# A nanobody against hypoxic response protein 1

The target is hypoxic response protein 1 from Archaea, possibly a single domain of it.

Target sequence: MSGGLARLVKDVMTREVLAVSPSTSVYRTAILMAERGVGSCVILSDEKLVGIVTERDFVRRVLAKGLPPRRTRVEKIMTSPVTVIGENATLEEAIEVMADQNVKRLVVVGDSGVTGIISVSDLIKVMGKTEADLSRLPRIFLARETER

Starting nanobody: QVQLVESGGGSVQAGGSLRLSCAASGKPLSEYNVGWFRQAPGKEREGVAALDYLTDLRYYADSVKGRFTVSLDNAKNTVYLQMNSLKPEDTALYYCAAYDNTKLLSRRPEEYDYWGQGTQVTVSA

The site is mostly loops: the Val17–Thr24 stretch, the acidic pair Asp46 and Glu47, and Ser112 and Val114. A strand contributes Leu44, and helical residues Arg28, Leu32 and Arg36 complete it. Numbering is sequential along each chain, with no antibody scheme applied.

All structures here, and all gains, losses and ties, are computed estimates rather than measurements. Each candidate is built from the incumbent, the best design so far, and compared with it.

## The Asp46–Glu47 loop and its neighbors

The predicted effect of Y59N on binding is strongly detrimental. In the starting design, CDR2 Tyr59 rests against the target's Asp46 and Glu47. With asparagine there, no reliable bound arrangement emerges, perhaps because a small amide cannot replace the ring's broad surface.

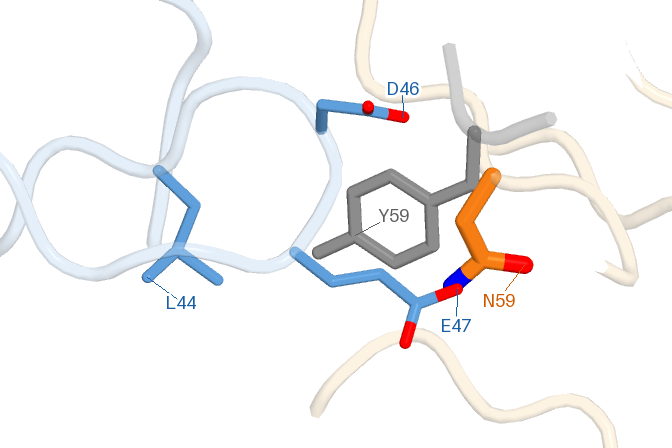
Y59N beside target Leu44, Asp46 and Glu47, with the old side chain gray, the new one orange and target residues blue. The close-ups each come from a single predicted structure, whose polar contacts are dashed; some don't hold up in repeat predictions, and the text doesn't count them.

On this prediction, L57H/Y59E would make binding much weaker. Binder Leu57 normally nestles among target Ala19, Val20, Ser21 and Leu44, and this candidate cannot be placed with confidence. Histidine brings polarity to a largely nonpolar patch, while glutamate puts negative charge beside two acids. Either could be responsible.

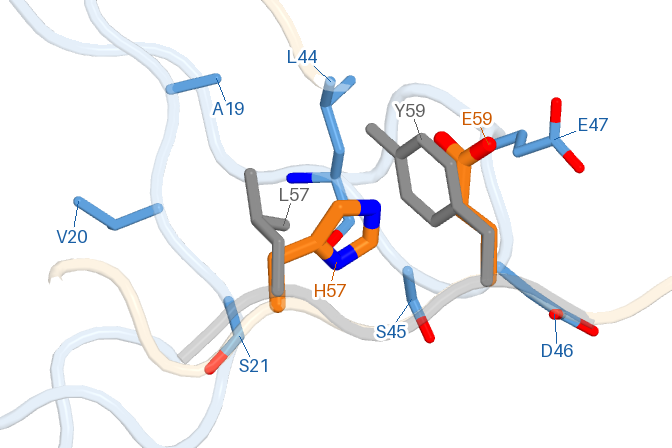
L57H/Y59E overlaid on the incumbent's pose, near target Ala19–Ser21 and Leu44–Glu47.

What is modeled next is L57E/Y59F, and it appears to impair binding severely. The same two packing positions change, and the binding mode is again uncertain. Phenylalanine keeps the ring, so burying a carboxylate against target Ala19, Val20 and Leu44 is the likelier problem, though the pair cannot establish that.

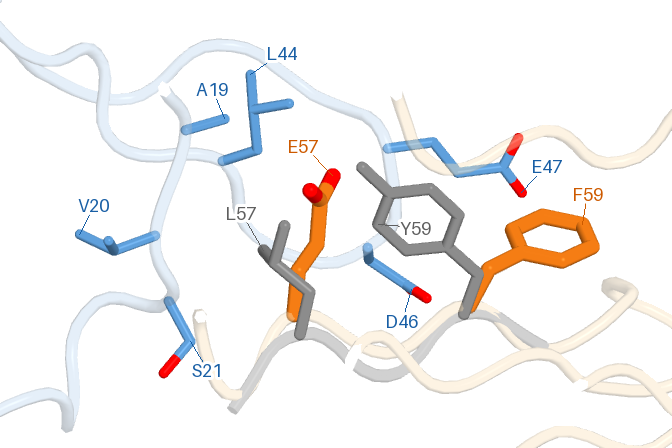
L57E/Y59F overlaid on the incumbent's pose, near target Ala19–Ser21, Leu44, Asp46 and Glu47.

Relative to the incumbent, R107Q is predicted to bind worse. CDR3 Arg107 forms a salt bridge with target Glu47, which the shorter, neutral glutamine only grazes. The charge pairing seems to matter, and the starting design remains the incumbent.

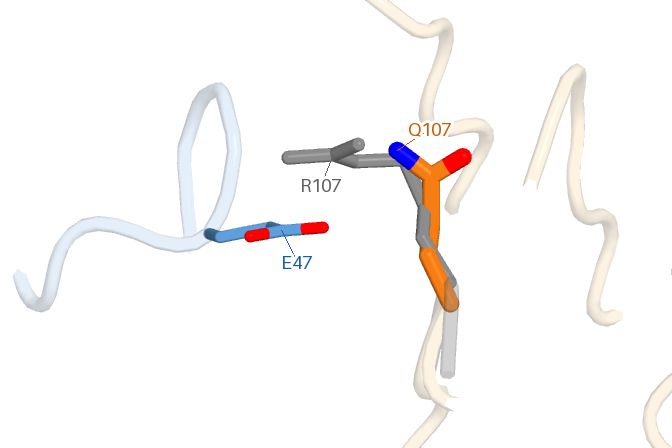
R107Q beside target Glu47.

## Arg28 and the Val17–Thr24 stretch

With Y53D/D56E, predicted binding improves. Binder Tyr53 has no consistent contact, and Asp53 merely brushes target Arg28. Binder Asp56 hydrogen-bonds to target Ser21 and Ser23, whereas the longer Glu56 bonds to Thr24, lies against Arg28 and forms a salt bridge with it. Extra reach and negative charge near that arginine plausibly help, but neither edit is tested alone. Both carry forward in the new incumbent.

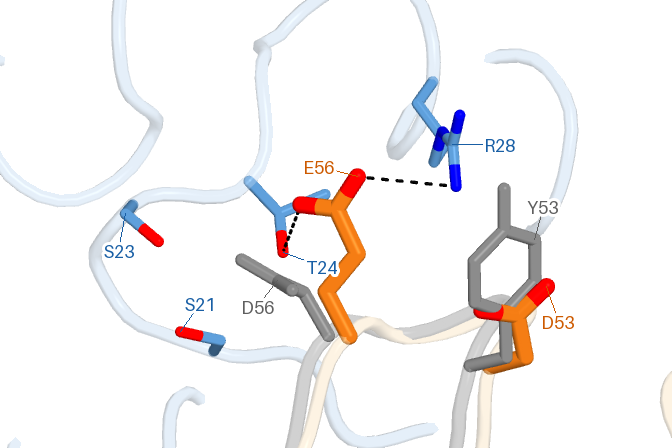
Y53D/D56E with target Ser21, Ser23, Thr24 and Arg28.

The computed effect of D53E/L104G is highly unfavorable. Glu53 skims target Arg28 just as Asp53 does, although binder Glu56 stops packing against that arginine. In CDR3, Leu104 covers target Val17 and Val114, and glycine keeps neither contact. Losing this hydrophobic cover is the more obvious cost, though the edits are not separated.

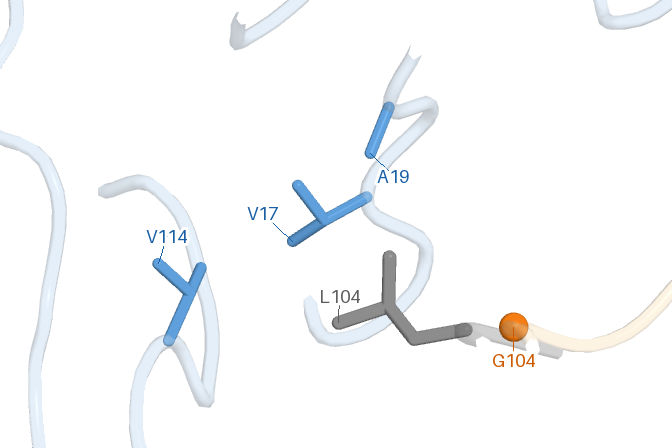
L104G, one edit of the pair, with target Val17, Ala19 and Val114.

T55V/L57H would, on this prediction, weaken binding greatly. Binder Thr55 sits against target Ala19 and Val20, pairs backbone to backbone with Ser21 and makes a backbone-mediated hydrogen bond to Thr24. Valine keeps its shape but lacks the hydroxyl, and histidine again replaces the nonpolar Leu57. No dependable complex results, as with both earlier candidates that replace that leucine.

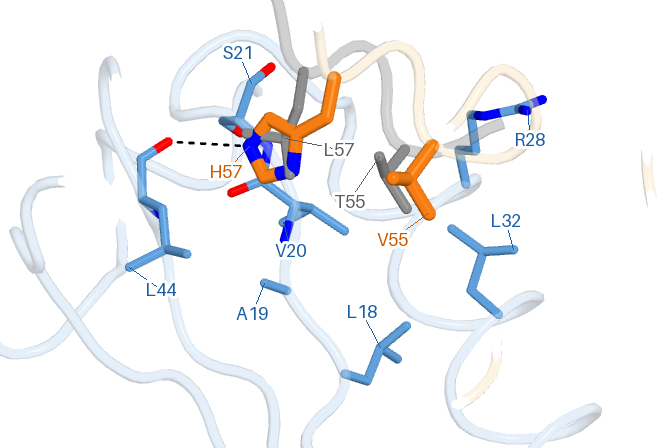
T55V/L57H with target Leu18–Ser21, Arg28, Leu32 and Leu44.

The model for D53R/T55S suggests impaired binding. Arg53 places positive charge close to target Arg28. Ser55 keeps threonine's backbone hydrogen bonds and its contact with Val20 but, lacking the methyl group, loses Ala19. Repulsion and thinner packing may both contribute.

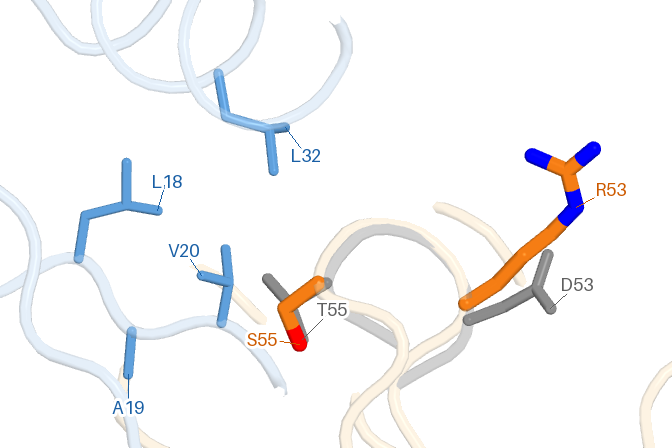
D53R/T55S near target Leu18, Ala19, Val20 and Leu32.

Compared with the incumbent, L54I/R107K is expected to bind less well. Binder Leu54 has a backbone hydrogen bond with target Arg28, while Ile54 packs against Leu32 instead. Lys107 preserves the salt bridge to Glu47. Elsewhere, binder Tyr60 gains a backbone hydrogen bond with target Asp46, but binder Asp62 also approaches that acid. The lost bond or the like charges could outweigh the gains.

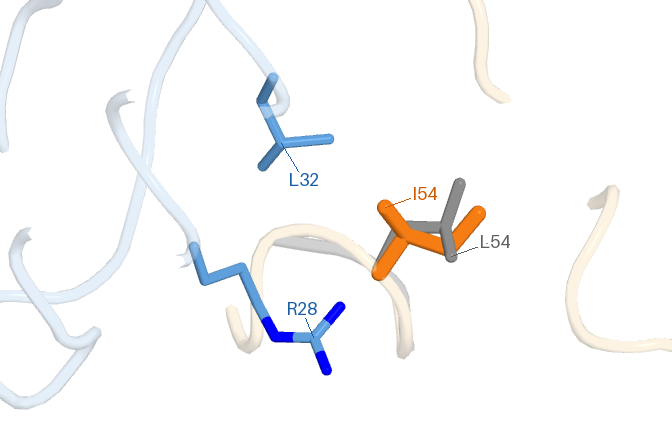
L54I, one edit of the pair, with target Arg28 and Leu32.

## Position 59 beside Leu44

For Y59F, modeled binding improves over the incumbent. By this stage Tyr59 packs only against target Glu47, while phenylalanine spans Leu44, Asp46 and Glu47. Hydrogen bonds also appear between binder Tyr60 and target Asp46, through backbone, and between binder Arg108 and target Ser112. Dropping the hydroxyl probably lets the ring settle against the nonpolar Leu44.

The edit is kept, making Y53D/D56E/Y59F the incumbent. It also points to L57E as the liability in L57E/Y59F, although the background differs.

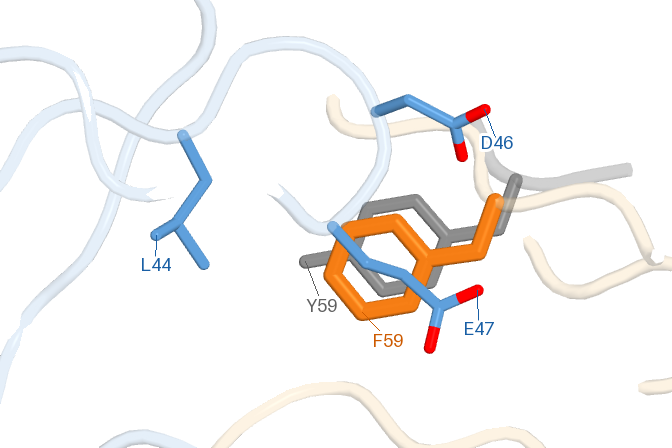
Y59F with target Leu44, Asp46 and Glu47.

The effect of F59A is predicted to be detrimental. Alanine retains contact with target Glu47 but reaches neither Leu44 nor Asp46. Being nonpolar is apparently not enough without the ring's size.

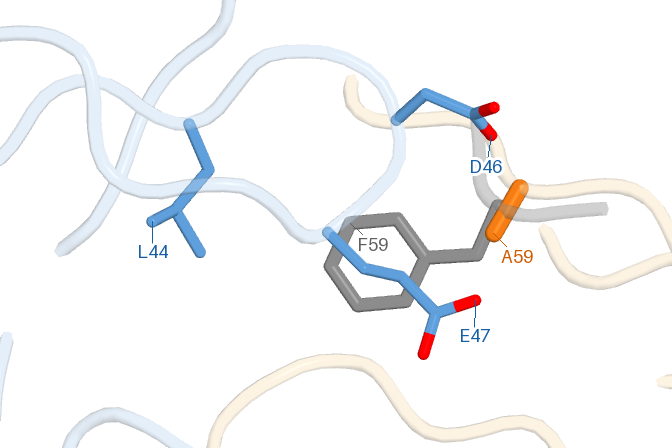
F59A with target Leu44, Asp46 and Glu47.

By the same modeling, F59K would make binding far weaker. Lysine might seem suited to an acidic loop, yet it only packs against target Glu47 and forms no salt bridge. The hydrogen bonds from binder Tyr60 and Arg108 disappear, and a new contact between binder Thr102 and target Arg36 does not compensate. This position seems to reward a flat, nonpolar surface over complementary charge.

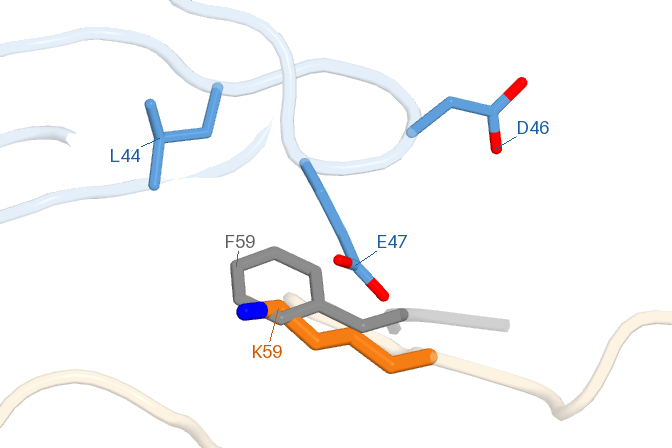
F59K with target Leu44, Asp46 and Glu47.

## CDR3 and the adjoining side of CDR2

The next model carries L104I, which appears to leave binding essentially unaffected. In this incumbent, Leu104 packs on target Val114 alone. Isoleucine adds Val17, while binder Arg108 loses its hydrogen bond to Ser112. Either branched aliphatic side chain seems to suit these valines, and Leu104 stays.

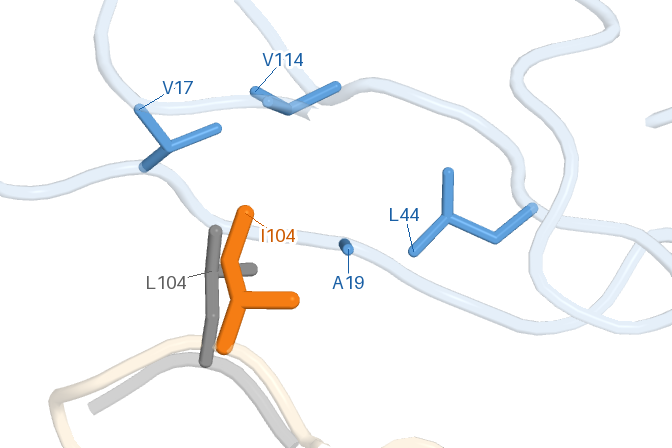
L104I with target Val17, Ala19, Leu44 and Val114.

Relative to the incumbent, R108H is expected to bind about the same. Binder Arg108 lies against target Ser112 and hydrogen-bonds to it, whereas histidine hardly reaches it. That contact therefore seems to contribute little, and the edit is not adopted.

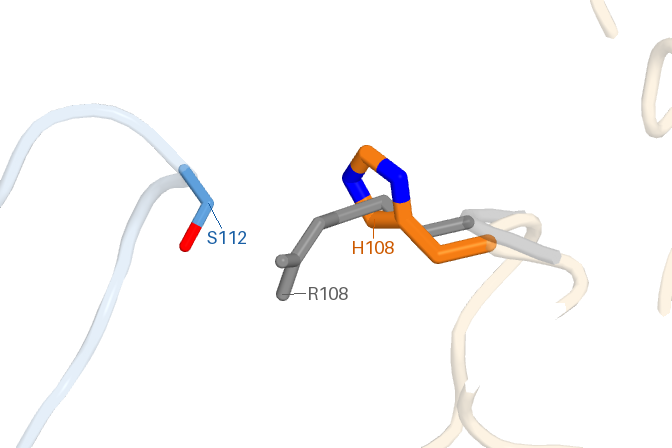
R108H beside target Ser112.

With R58G, predicted binding deteriorates sharply. Binder Arg58 makes only glancing contact with target Asp46, yet the glycine candidate has no well-defined placement. The contacts do not explain so large a loss. Glycine may loosen the backbone that presents binder Leu57 and Phe59 on either side.

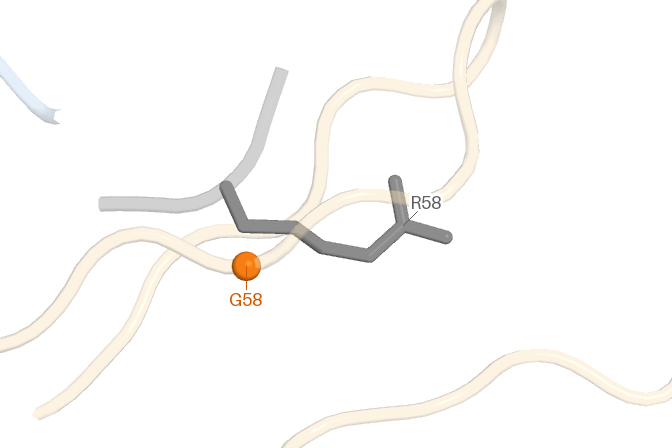
R58G overlaid on the incumbent's pose, with no target residue near enough to draw.

The modeled effect of F59Y/R107L is strongly detrimental. Restoring tyrosine keeps contact with target Asp46 and Glu47 but gives up Leu44. Leu107 cannot form arginine's salt bridge and scarcely meets Glu47, and the hydrogen bonds from binder Tyr60 and Arg108 go too. Both edits resemble earlier unfavorable comparisons, so both probably contribute.

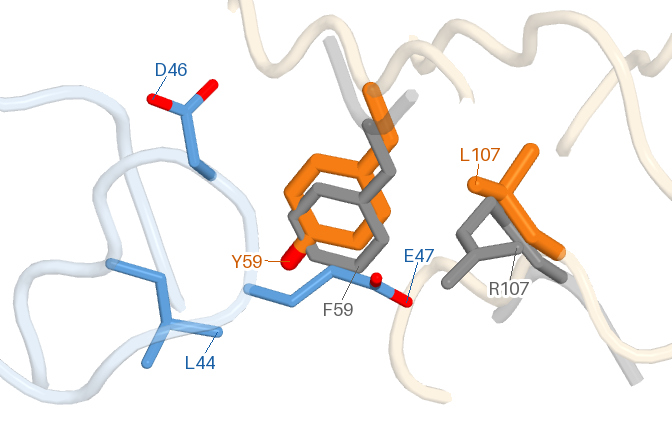
F59Y/R107L with target Leu44, Asp46 and Glu47.

On this prediction, L104Y/R107K would make binding much weaker. Tyr104 loses leucine's packing on target Val114 and only brushes Val17, suggesting a poor fit for the bulky ring. Lys107 keeps the salt bridge to Glu47 but not arginine's packing against it. Hydrogen bonds from binder Glu56 to Thr24 and from binder Arg108 to Ser112 also vanish. Lysine is never tried alone at 107, so its share is unknown.

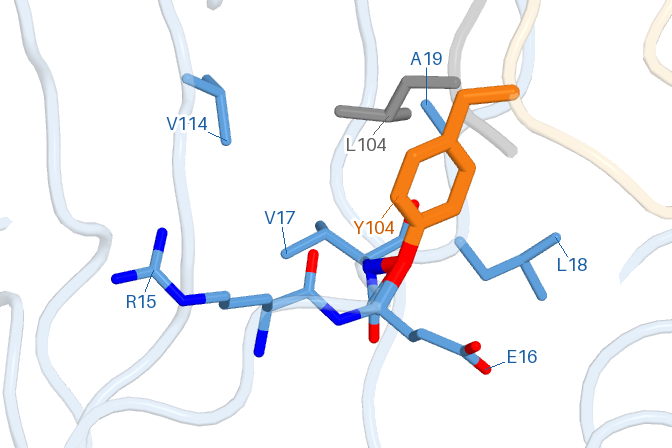
L104Y, one edit of the pair, with target Arg15–Ala19 and Val114.

## The assembled interface

The best design overall is Y53D/D56E/Y59F. It is predicted to bind far better than the start, with a confidently modeled interface.

Final sequence: QVQLVESGGGSVQAGGSLRLSCAASGKPLSEYNVGWFRQAPGKEREGVAALDDLTELRFYADSVKGRFTVSLDNAKNTVYLQMNSLKPEDTALYYCAAYDNTKLLSRRPEEYDYWGQGTQVTVSA

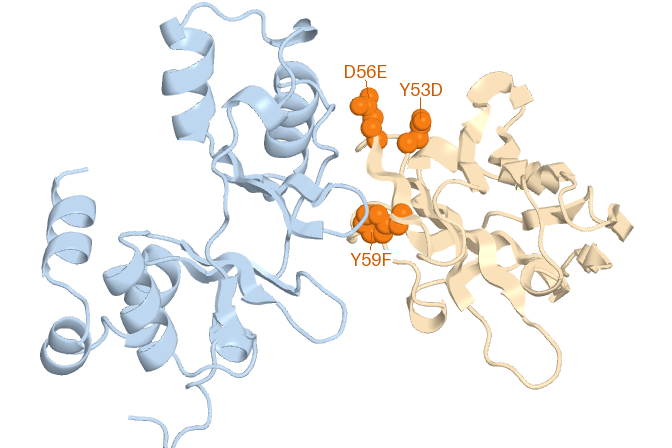
The final complex, with the target pale blue, the binder pale orange and side chains that differ from the start as orange spheres.

## What the target wants

The predictions favor an interface built around CDR2. Binder Thr55 supplies backbone hydrogen bonds and close packing along the target's Ala19–Thr24 stretch. Position 57 appears to need a nonpolar side chain such as leucine, although its replacements all come with a second edit. Position 59 does best with phenylalanine, which spans target Leu44, Asp46 and Glu47. Arg58 is worth keeping between them despite its slight contact.

Near target Arg28, the models favor the acidic pair Asp53 and Glu56. In the final model, however, Glu56 shows only its hydrogen bond to Thr24, so the salt bridge may not be a lasting feature. At the acidic loop, binder Arg107 pairs with Glu47 and framework Lys65 with Asp46, though Lys65 is never varied. Position 104 suits leucine or isoleucine against target Val114, and position 108 tolerates histidine.

The predictions argue against small or charged residues at 59, glycine at 58 and loss of the positive charge at 107. On evidence from paired edits only, they also disfavor polar residues at 57, arginine at 53, and glycine or tyrosine at 104.